# Nanobody design against a Lactobacillus iners 3-dehydroquinate dehydratase family protein

The starting design was a nanobody (VHH) that sat with all three CDR loops against a largely helical face of its target, a 3-dehydroquinate dehydratase family protein from Lactobacillus iners. All structures and binding outcomes here were predictions, and none was checked by experiment.

Target sequence: MQNYEEIIFNNLEKRKVIINQKTTEPEIIAQALKCNNLSQMMEWRIDYYEHATEIDRLLALNQQIHQQAPQLQILTTFRSQKLGGKTELCSEDAYLNLVELLINFNFGTAIDIELDHTPDRVNDLIKKAKNKHLLIREYHN

Starting nanobody: QVQLQESGGGLVQAGGSLRLSCAASGSLSPGFAMGWYRQAPGKQREFVAISSDVIINYAGSVKGRFTISRDNAKNTVYLQMNSLEPEDTAVYYCNVLDIDGQYWGQGTQVTVSA

The two are predicted to dock like this:
């Protein structure tokens, strides 16, 4: 059964996405290929990835997804543990740094940004995402 | 803390080569990556290359001319720069990407004369 979610981007644009909550590289890639074959946007819940804190493996997995599913539109999401995510990071700065990396290395065509963090840092991330023409899901609890 | 020590910059004529190196010391999380950025006068810092145990990637403008490599025993990254062009003139910064943050070297000047 595919997990669908309706997501509001840029505070006005609704889209359905298929949620990828797989934990291993082969499973994550297999789900991405399914979404690509269905021509459906995928939300990649990076916090479910078993190596989400290993930057080199995260970058390599992203490269593999884009090589194998080059047309796939991706919402990249790291959900922090305080908001129900599955990977604990060592600090709030680690969350913010990880989101900045996702933007800078073009992990997706859309980005999830949690608003309940240092306001100046959140605003900087939103500005970076807009400069890259990414769709933005602003997330709050 | 992570400390970065860069070397290898200089002046070279167009078509020439240079090799940059950067050694990292300090506490690094598993799965960190090392790379190079550059900044020309009046421009924003831009990505050049990145390397780790599992990934190597280059900016399109340097692909085929620059080669990044690592010595894992010494946490040292190298940038071999061939077929240099005046447009490659910049301060080259070593960079470490870790889950705890980004770390930057002091920069080394590369100047390519026509």
């Amino acid at each position: 059964m595919q997990n669908y979610e309706e997501i509001i981007f840029n505070n006005l644009e609704k889209r359905k996405v298929i949620i990828n909550q797989k934990t291993t590289e082969p499973e994550i890639i297999a789900q991405a290929l399914k979404c690509n074959n269905l021509s459906q946007m995928m939300e990649w819940r990076i916090d479910y990835y078993e190596h989400a804190t290993e930057i080199d493996r995260l970058l390599a997995l992203n490269q593999q997804i884009h090589q194998q599913a080059p047309q796939l539109q991706i919402l990249t999401t790291f959900r922090s543990q305080k908001l129900g995510g599955k990977t604990e990071l060592c600090s709030e700065d680690a969350y913010l740094n990880l989101v900045e990396l996702l933007i800078n290395f073009n992990f997706g065509t859309a980005i999830d940004i949690e608003l309940d963090h240092t306001p100046d840092r959140v605003n900087d991330l939103i500005k970076k995402a807009k400069n890259k023409h990414l769709l933005i899901r602003e997330y709050h609890n | 803390q992570v400390q970065l020590q860069e070397s290898g910059g200089g002046l070279v004529q167009a078509g020439g080569s240079l090799r940059l190196s950067c050694a990292a010391s300090g506490s690094l999380s598993p799965g960190f990556a090392m790379g190079w950025y550059r900044q020309a006068p009046g421009k924003q810092r831009e990505f050049v290359a990145i390397s780790s145990d599992v990934i190597i990637n280059y900016a399109g403008s340097v692909k085929g001319r620059f080669t990044i490599s690592r010595d894992n025993a010494k946490n040292t990254v190298y940038l071999q720069m061939n077929s240099l062009e005046p447009e490659d003139t910049a301060v080259y910064y070593c960079n470490v990407l870790d889950i705890d943050g980004q770390y930057w070297g002091q920069g080394t000047q590369v100047t390519v004369s026509a």

Residues are numbered sequentially along each chain, without an antibody scheme, and belong to the nanobody unless marked as the target's. In CDR1, G31 made backbone-to-backbone hydrogen bonds with target I55 and D56. In CDR2, S52, D53 and V54 gathered around target D56, while I50 lay against target F105 and I55 against target L59 and A60. In CDR3, L97 met target L101 and F105, and I99 met target T53 and L89. Each candidate was made from the running best, initially this design.

1. G31→F + G101→R was expected to be a far weaker binder than the start. G31 had bonded to the target backbone and G101 had grazed target N97, but the candidate could not be placed reliably. Either glycine may have left too little room for a large side chain.

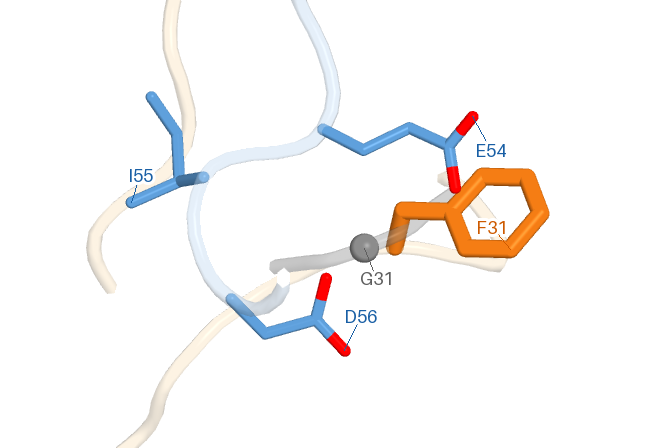
G31→F laid onto the earlier pose near target E54, I55 and D56, with the old residue gray, the new one orange and the target blue. In every panel, a dashed line is a polar contact in that particular model; the text follows the consensus of the predictions, so the two can differ.

2. I55→Q gave a weaker predicted binder. The isoleucine had rested on target L59 and A60, and no dependable pose emerged with glutamine. A polar amide probably suited that nonpolar patch less well in this arrangement.

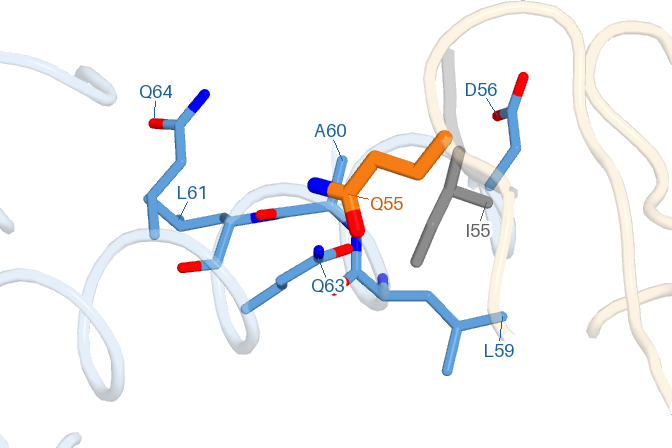
I55→Q laid onto the earlier pose near target L59, A60 and Q63.

3. With G31→Y alone, binding was expected to be far weaker. The backbone bonds to target I55 and D56 gave way to an uncertain placement, suggesting that such a close approach could not accommodate an aromatic ring.

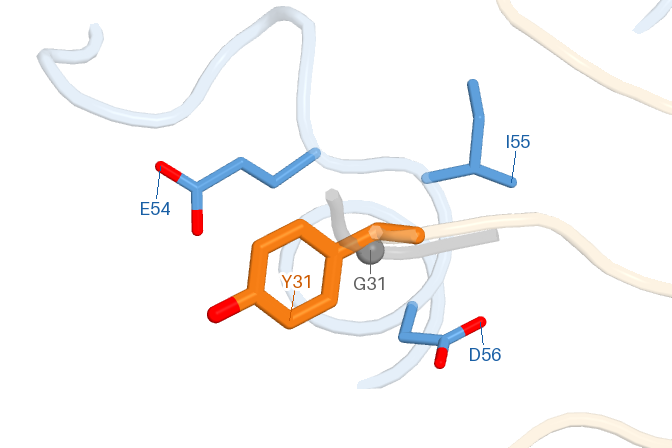
G31→Y beside target E54, I55 and D56.

4. S52→W + D98→S + D100→N was expected to bind more weakly. S52 had leaned on target D56, while D98 had brushed target I55 and D100 target C90 and N97. The new pose was unresolved. Tryptophan may have crowded the interface, but its effect was not isolated.

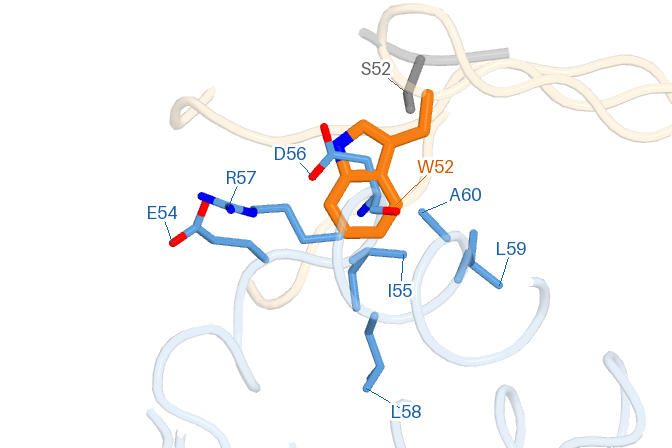
S52→W laid onto the earlier pose along target residues E54 to A60.

5. V54→S left expected binding about the same and was not kept. Valine had contacted target D56 and R57; serine stayed against that aspartate and hydrogen-bonded to it. The new bond may have offset the lost packing.

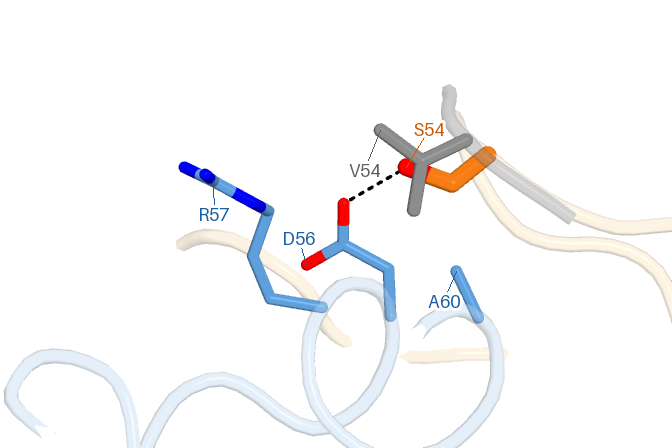
V54→S with target D56, R57 and A60.

6. G101→P produced a far weaker predicted binder, with no trustworthy pose. The glycine's faint contact with target N97 hardly explained so large a loss. Proline restricts the backbone and may have distorted CDR3.

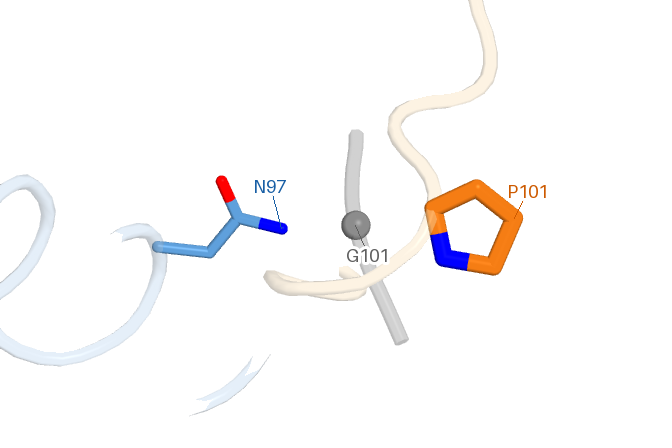
G101→P laid onto the earlier pose beside target N97.

7. D100→R was expected to be a stronger binder and became the running best. Aspartate had only skimmed target C90 and N97, and arginine skimmed just the cysteine, so these contacts did not explain the gain. A positive charge may have better suited a face carrying acidic residues.

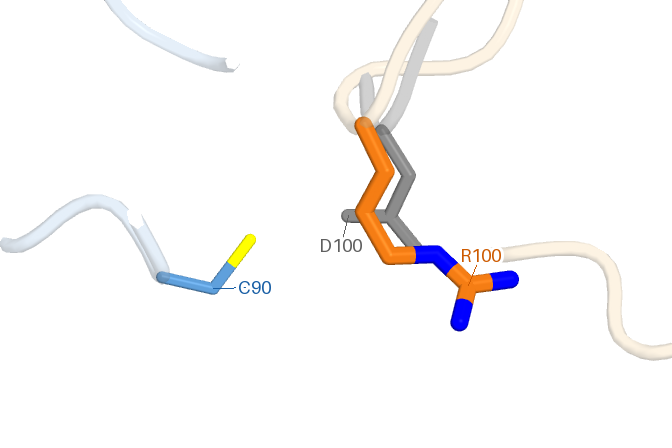
D100→R beside target C90.

8. D98→L + R100→Q lowered predicted binding relative to the new running best. Leucine, like aspartate, scarcely reached target I55. Q100 made a backbone hydrogen bond to target N97, but a bond that the running best had between S52 and target D56 disappeared. Either change could have been responsible.

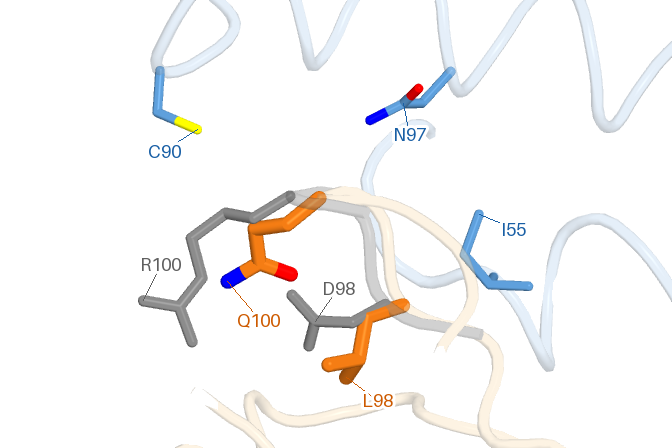
D98→L + R100→Q with target I55, C90 and N97.

9. For D53→V + I99→M, the expectation was a far weaker binder. D53 had made little contact with target D56, whereas I99 had nestled among target T53, L89 and L98. Flexible methionine may have fitted there less well, though the paired changes and an unreliable pose left the cause open.

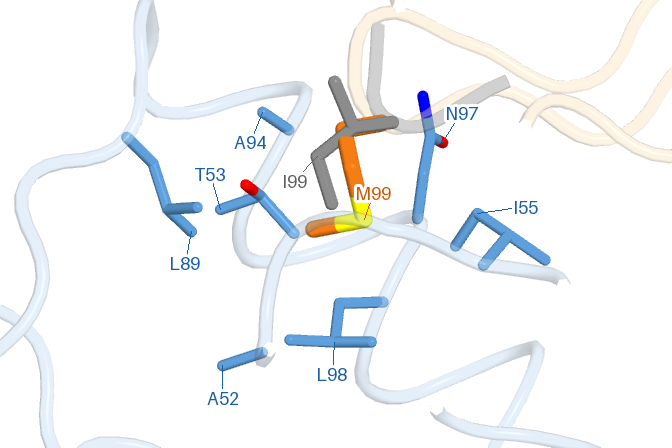
I99→M among target T53, L89, A94 and L98.

10. I55→Q, now tried alongside R100, was expected to be a far weaker binder. Glutamine kept the contact with target A60 but lost target L59, and S52 no longer bonded to target D56. Reduced nonpolar packing may have loosened CDR2 in this pose.

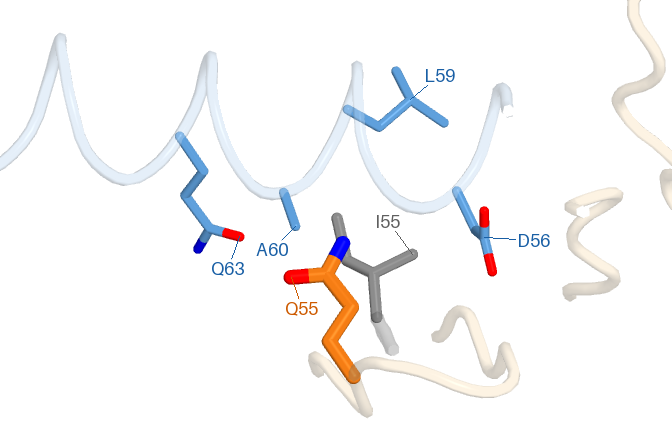
I55→Q with target D56, L59, A60 and Q63.

11. D53→S weakened predicted binding. Serine turned a marginal contact with target D56 into a hydrogen bond, but S52 lost its own bond to that residue. Removing a like charge thus seemed only to move a bond from one serine to another.

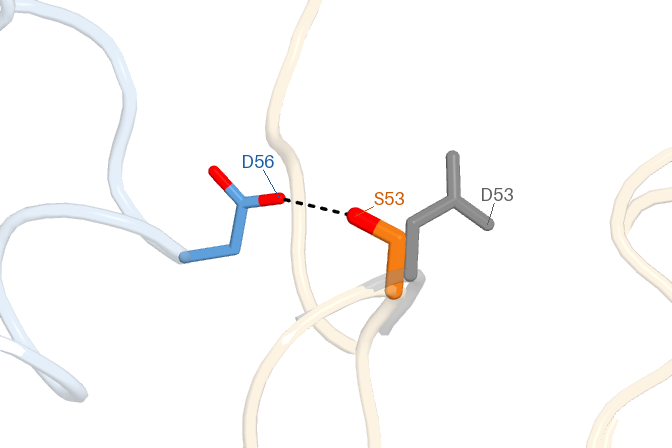
D53→S beside target D56.

12. I99→L was expected to make a weaker binder. Leucine retained target T53, reached target A94 and added a backbone hydrogen bond to target N97, but gave up target L89 and L98. Since the two side chains are isomers, the position of the branch probably mattered.

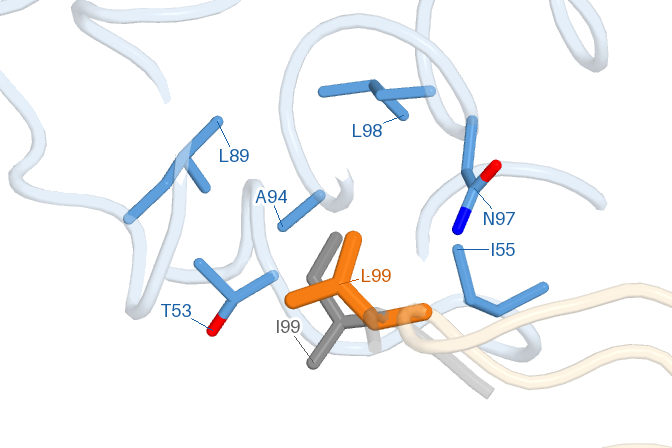
I99→L among target T53, L89, A94, N97 and L98.

13. After S52→R, modelled binding was far weaker. Serine had fitted against target D56 and hydrogen-bonded to it, while arginine yielded no convincing pose. Its bulk probably outweighed any attraction to the aspartate.

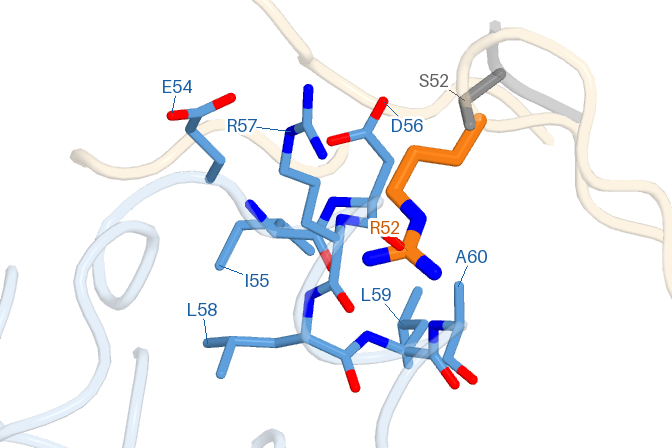
S52→R laid onto the earlier pose along target residues E54 to A60.

14. P30→A + G31→R + F32→W was expected to bind far more weakly and could not be positioned with confidence. P30 had lightly touched target T53 and E54, and F32 target D56, on either side of G31's backbone bonds. The result fitted the earlier signs that position 31 had little room, without isolating that cause.

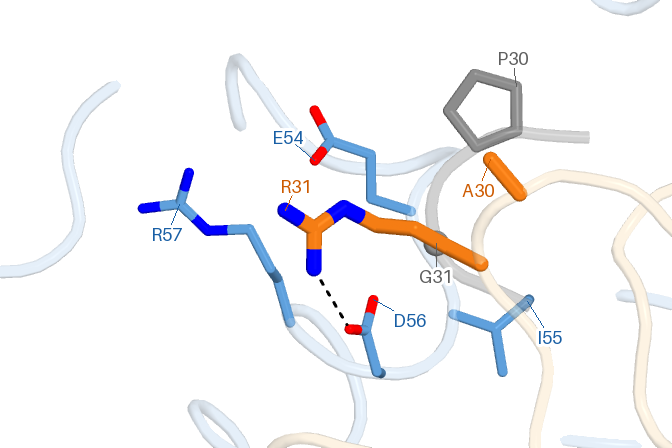
P30→A + G31→R with target E54, I55, D56 and R57.

15. I55→V + R100→G + G101→D gave a far weaker predicted binder with an uncertain pose. The changes shortened the side chain on target L59 and A60, removed the arginine near target C90 and put an acid near target N97. Any of these could have contributed.

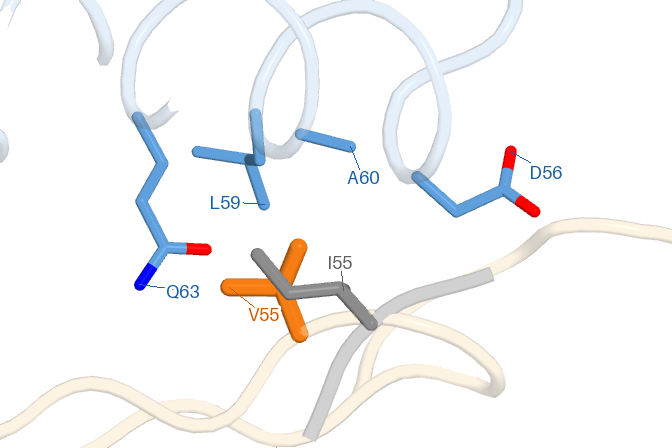
I55→V with target D56, L59, A60 and Q63.

16. I55→Q + Q102→N was expected to be a stronger binder and became the running best. The nanobody shifted on the target. Residue 55 left target L59 and A60 to lie against target Q63 and F105, hydrogen-bonding to the latter's backbone. Residue 102 exchanged a glancing contact with target N104 for a hydrogen bond to target E100. G31 and S52 lost their hydrogen bonds to the target, but A33 now met target F105 and framework Y37 bonded to target E100 and N104. Glutamine alone had twice lowered predicted binding, so it probably benefited from finding a polar partner in the new pose. Q102→N was never tried alone.

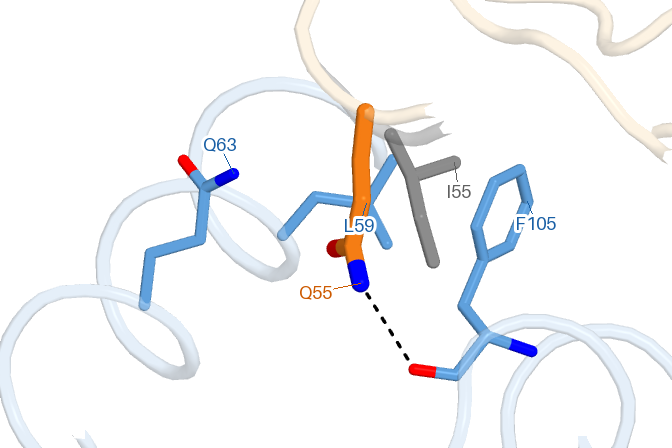
I55→Q with target L59, Q63 and F105, the old nanobody laid onto the new pose.

17. D53→K + V54→S + N102→Q strengthened expected binding, and all three changes were kept. D53 had sat close to the like charge of target D56; lysine hardly touched that residue but plausibly relieved the repulsion. V54 had contacted target D56 and L59 and made a backbone bond to target Q63, whereas serine had no lasting contact. The restored Q102 still bonded to target E100, so that bond did not require asparagine. Q55 moved its hydrogen bond from the backbone of target F105 to that of target L59 and settled against this leucine. No single change could be credited.

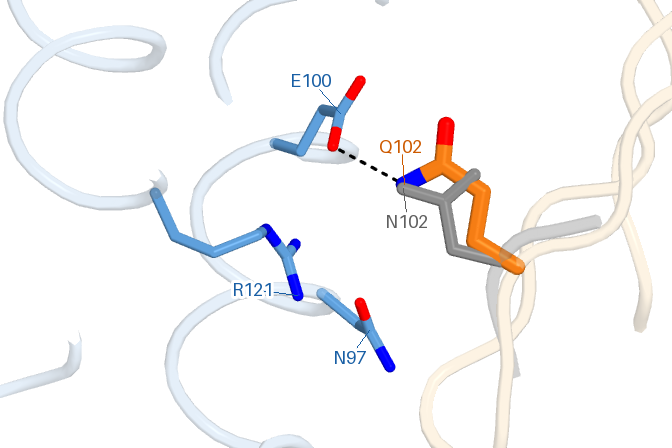
N102→Q with target N97, E100 and R121.

Candidate 17 was the overall best. It carried D53→K + V54→S + I55→Q + D100→R, had a confidently modelled interface and was expected to be a far stronger binder than the start.

Final nanobody: QVQLQESGGGLVQAGGSLRLSCAASGSLSPGFAMGWYRQAPGKQREFVAISSKSQINYAGSVKGRFTISRDNAKNTVYLQMNSLEPEDTAVYYCNVLDIRGQYWGQGTQVTVSA

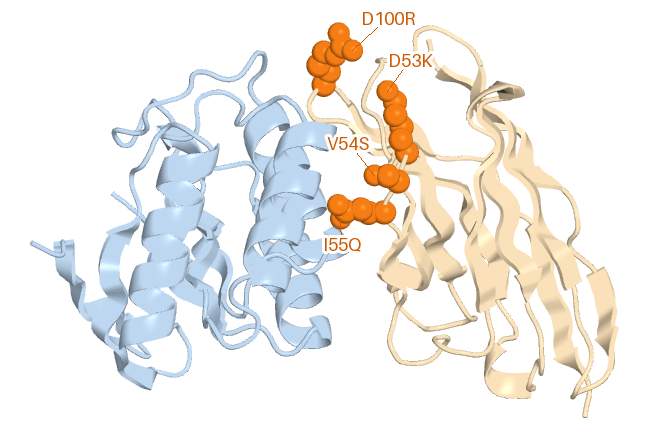
The final complex, with the target pale blue, the nanobody pale orange and side chains that differ from the start as orange spheres.

Against this target, the predictions favored nonpolar packing surrounded by hydrogen bonds. Small A33 and S52 joined I50 on target F105, and L97 covered target N97, E100 and L101. Position 99 did best as isoleucine, finally lying against target T53, I55, A94 and L98, while the CDR3 backbone bonded to target N97. Arginine was preferred at 100, against target C90.

Amides and a tyrosine supplied the polar contacts: Q55 to the backbone of target L59, N57 to target N104 and N106, Q102 to target E100, and Y37 to target E100, N104 and K128. The framework contributed further through Q44, bonded to target K127, and F47, against target N104 and K132.

The predictions argued against bulky residues at 31 and 52 and against proline at 101, although these were tried only before the pose shifted. Replacing the acid at 53 or placing glutamine at 55 was favored only together with other changes, and an added hydrogen bond did not by itself ensure stronger predicted binding when packing or a neighboring bond was lost.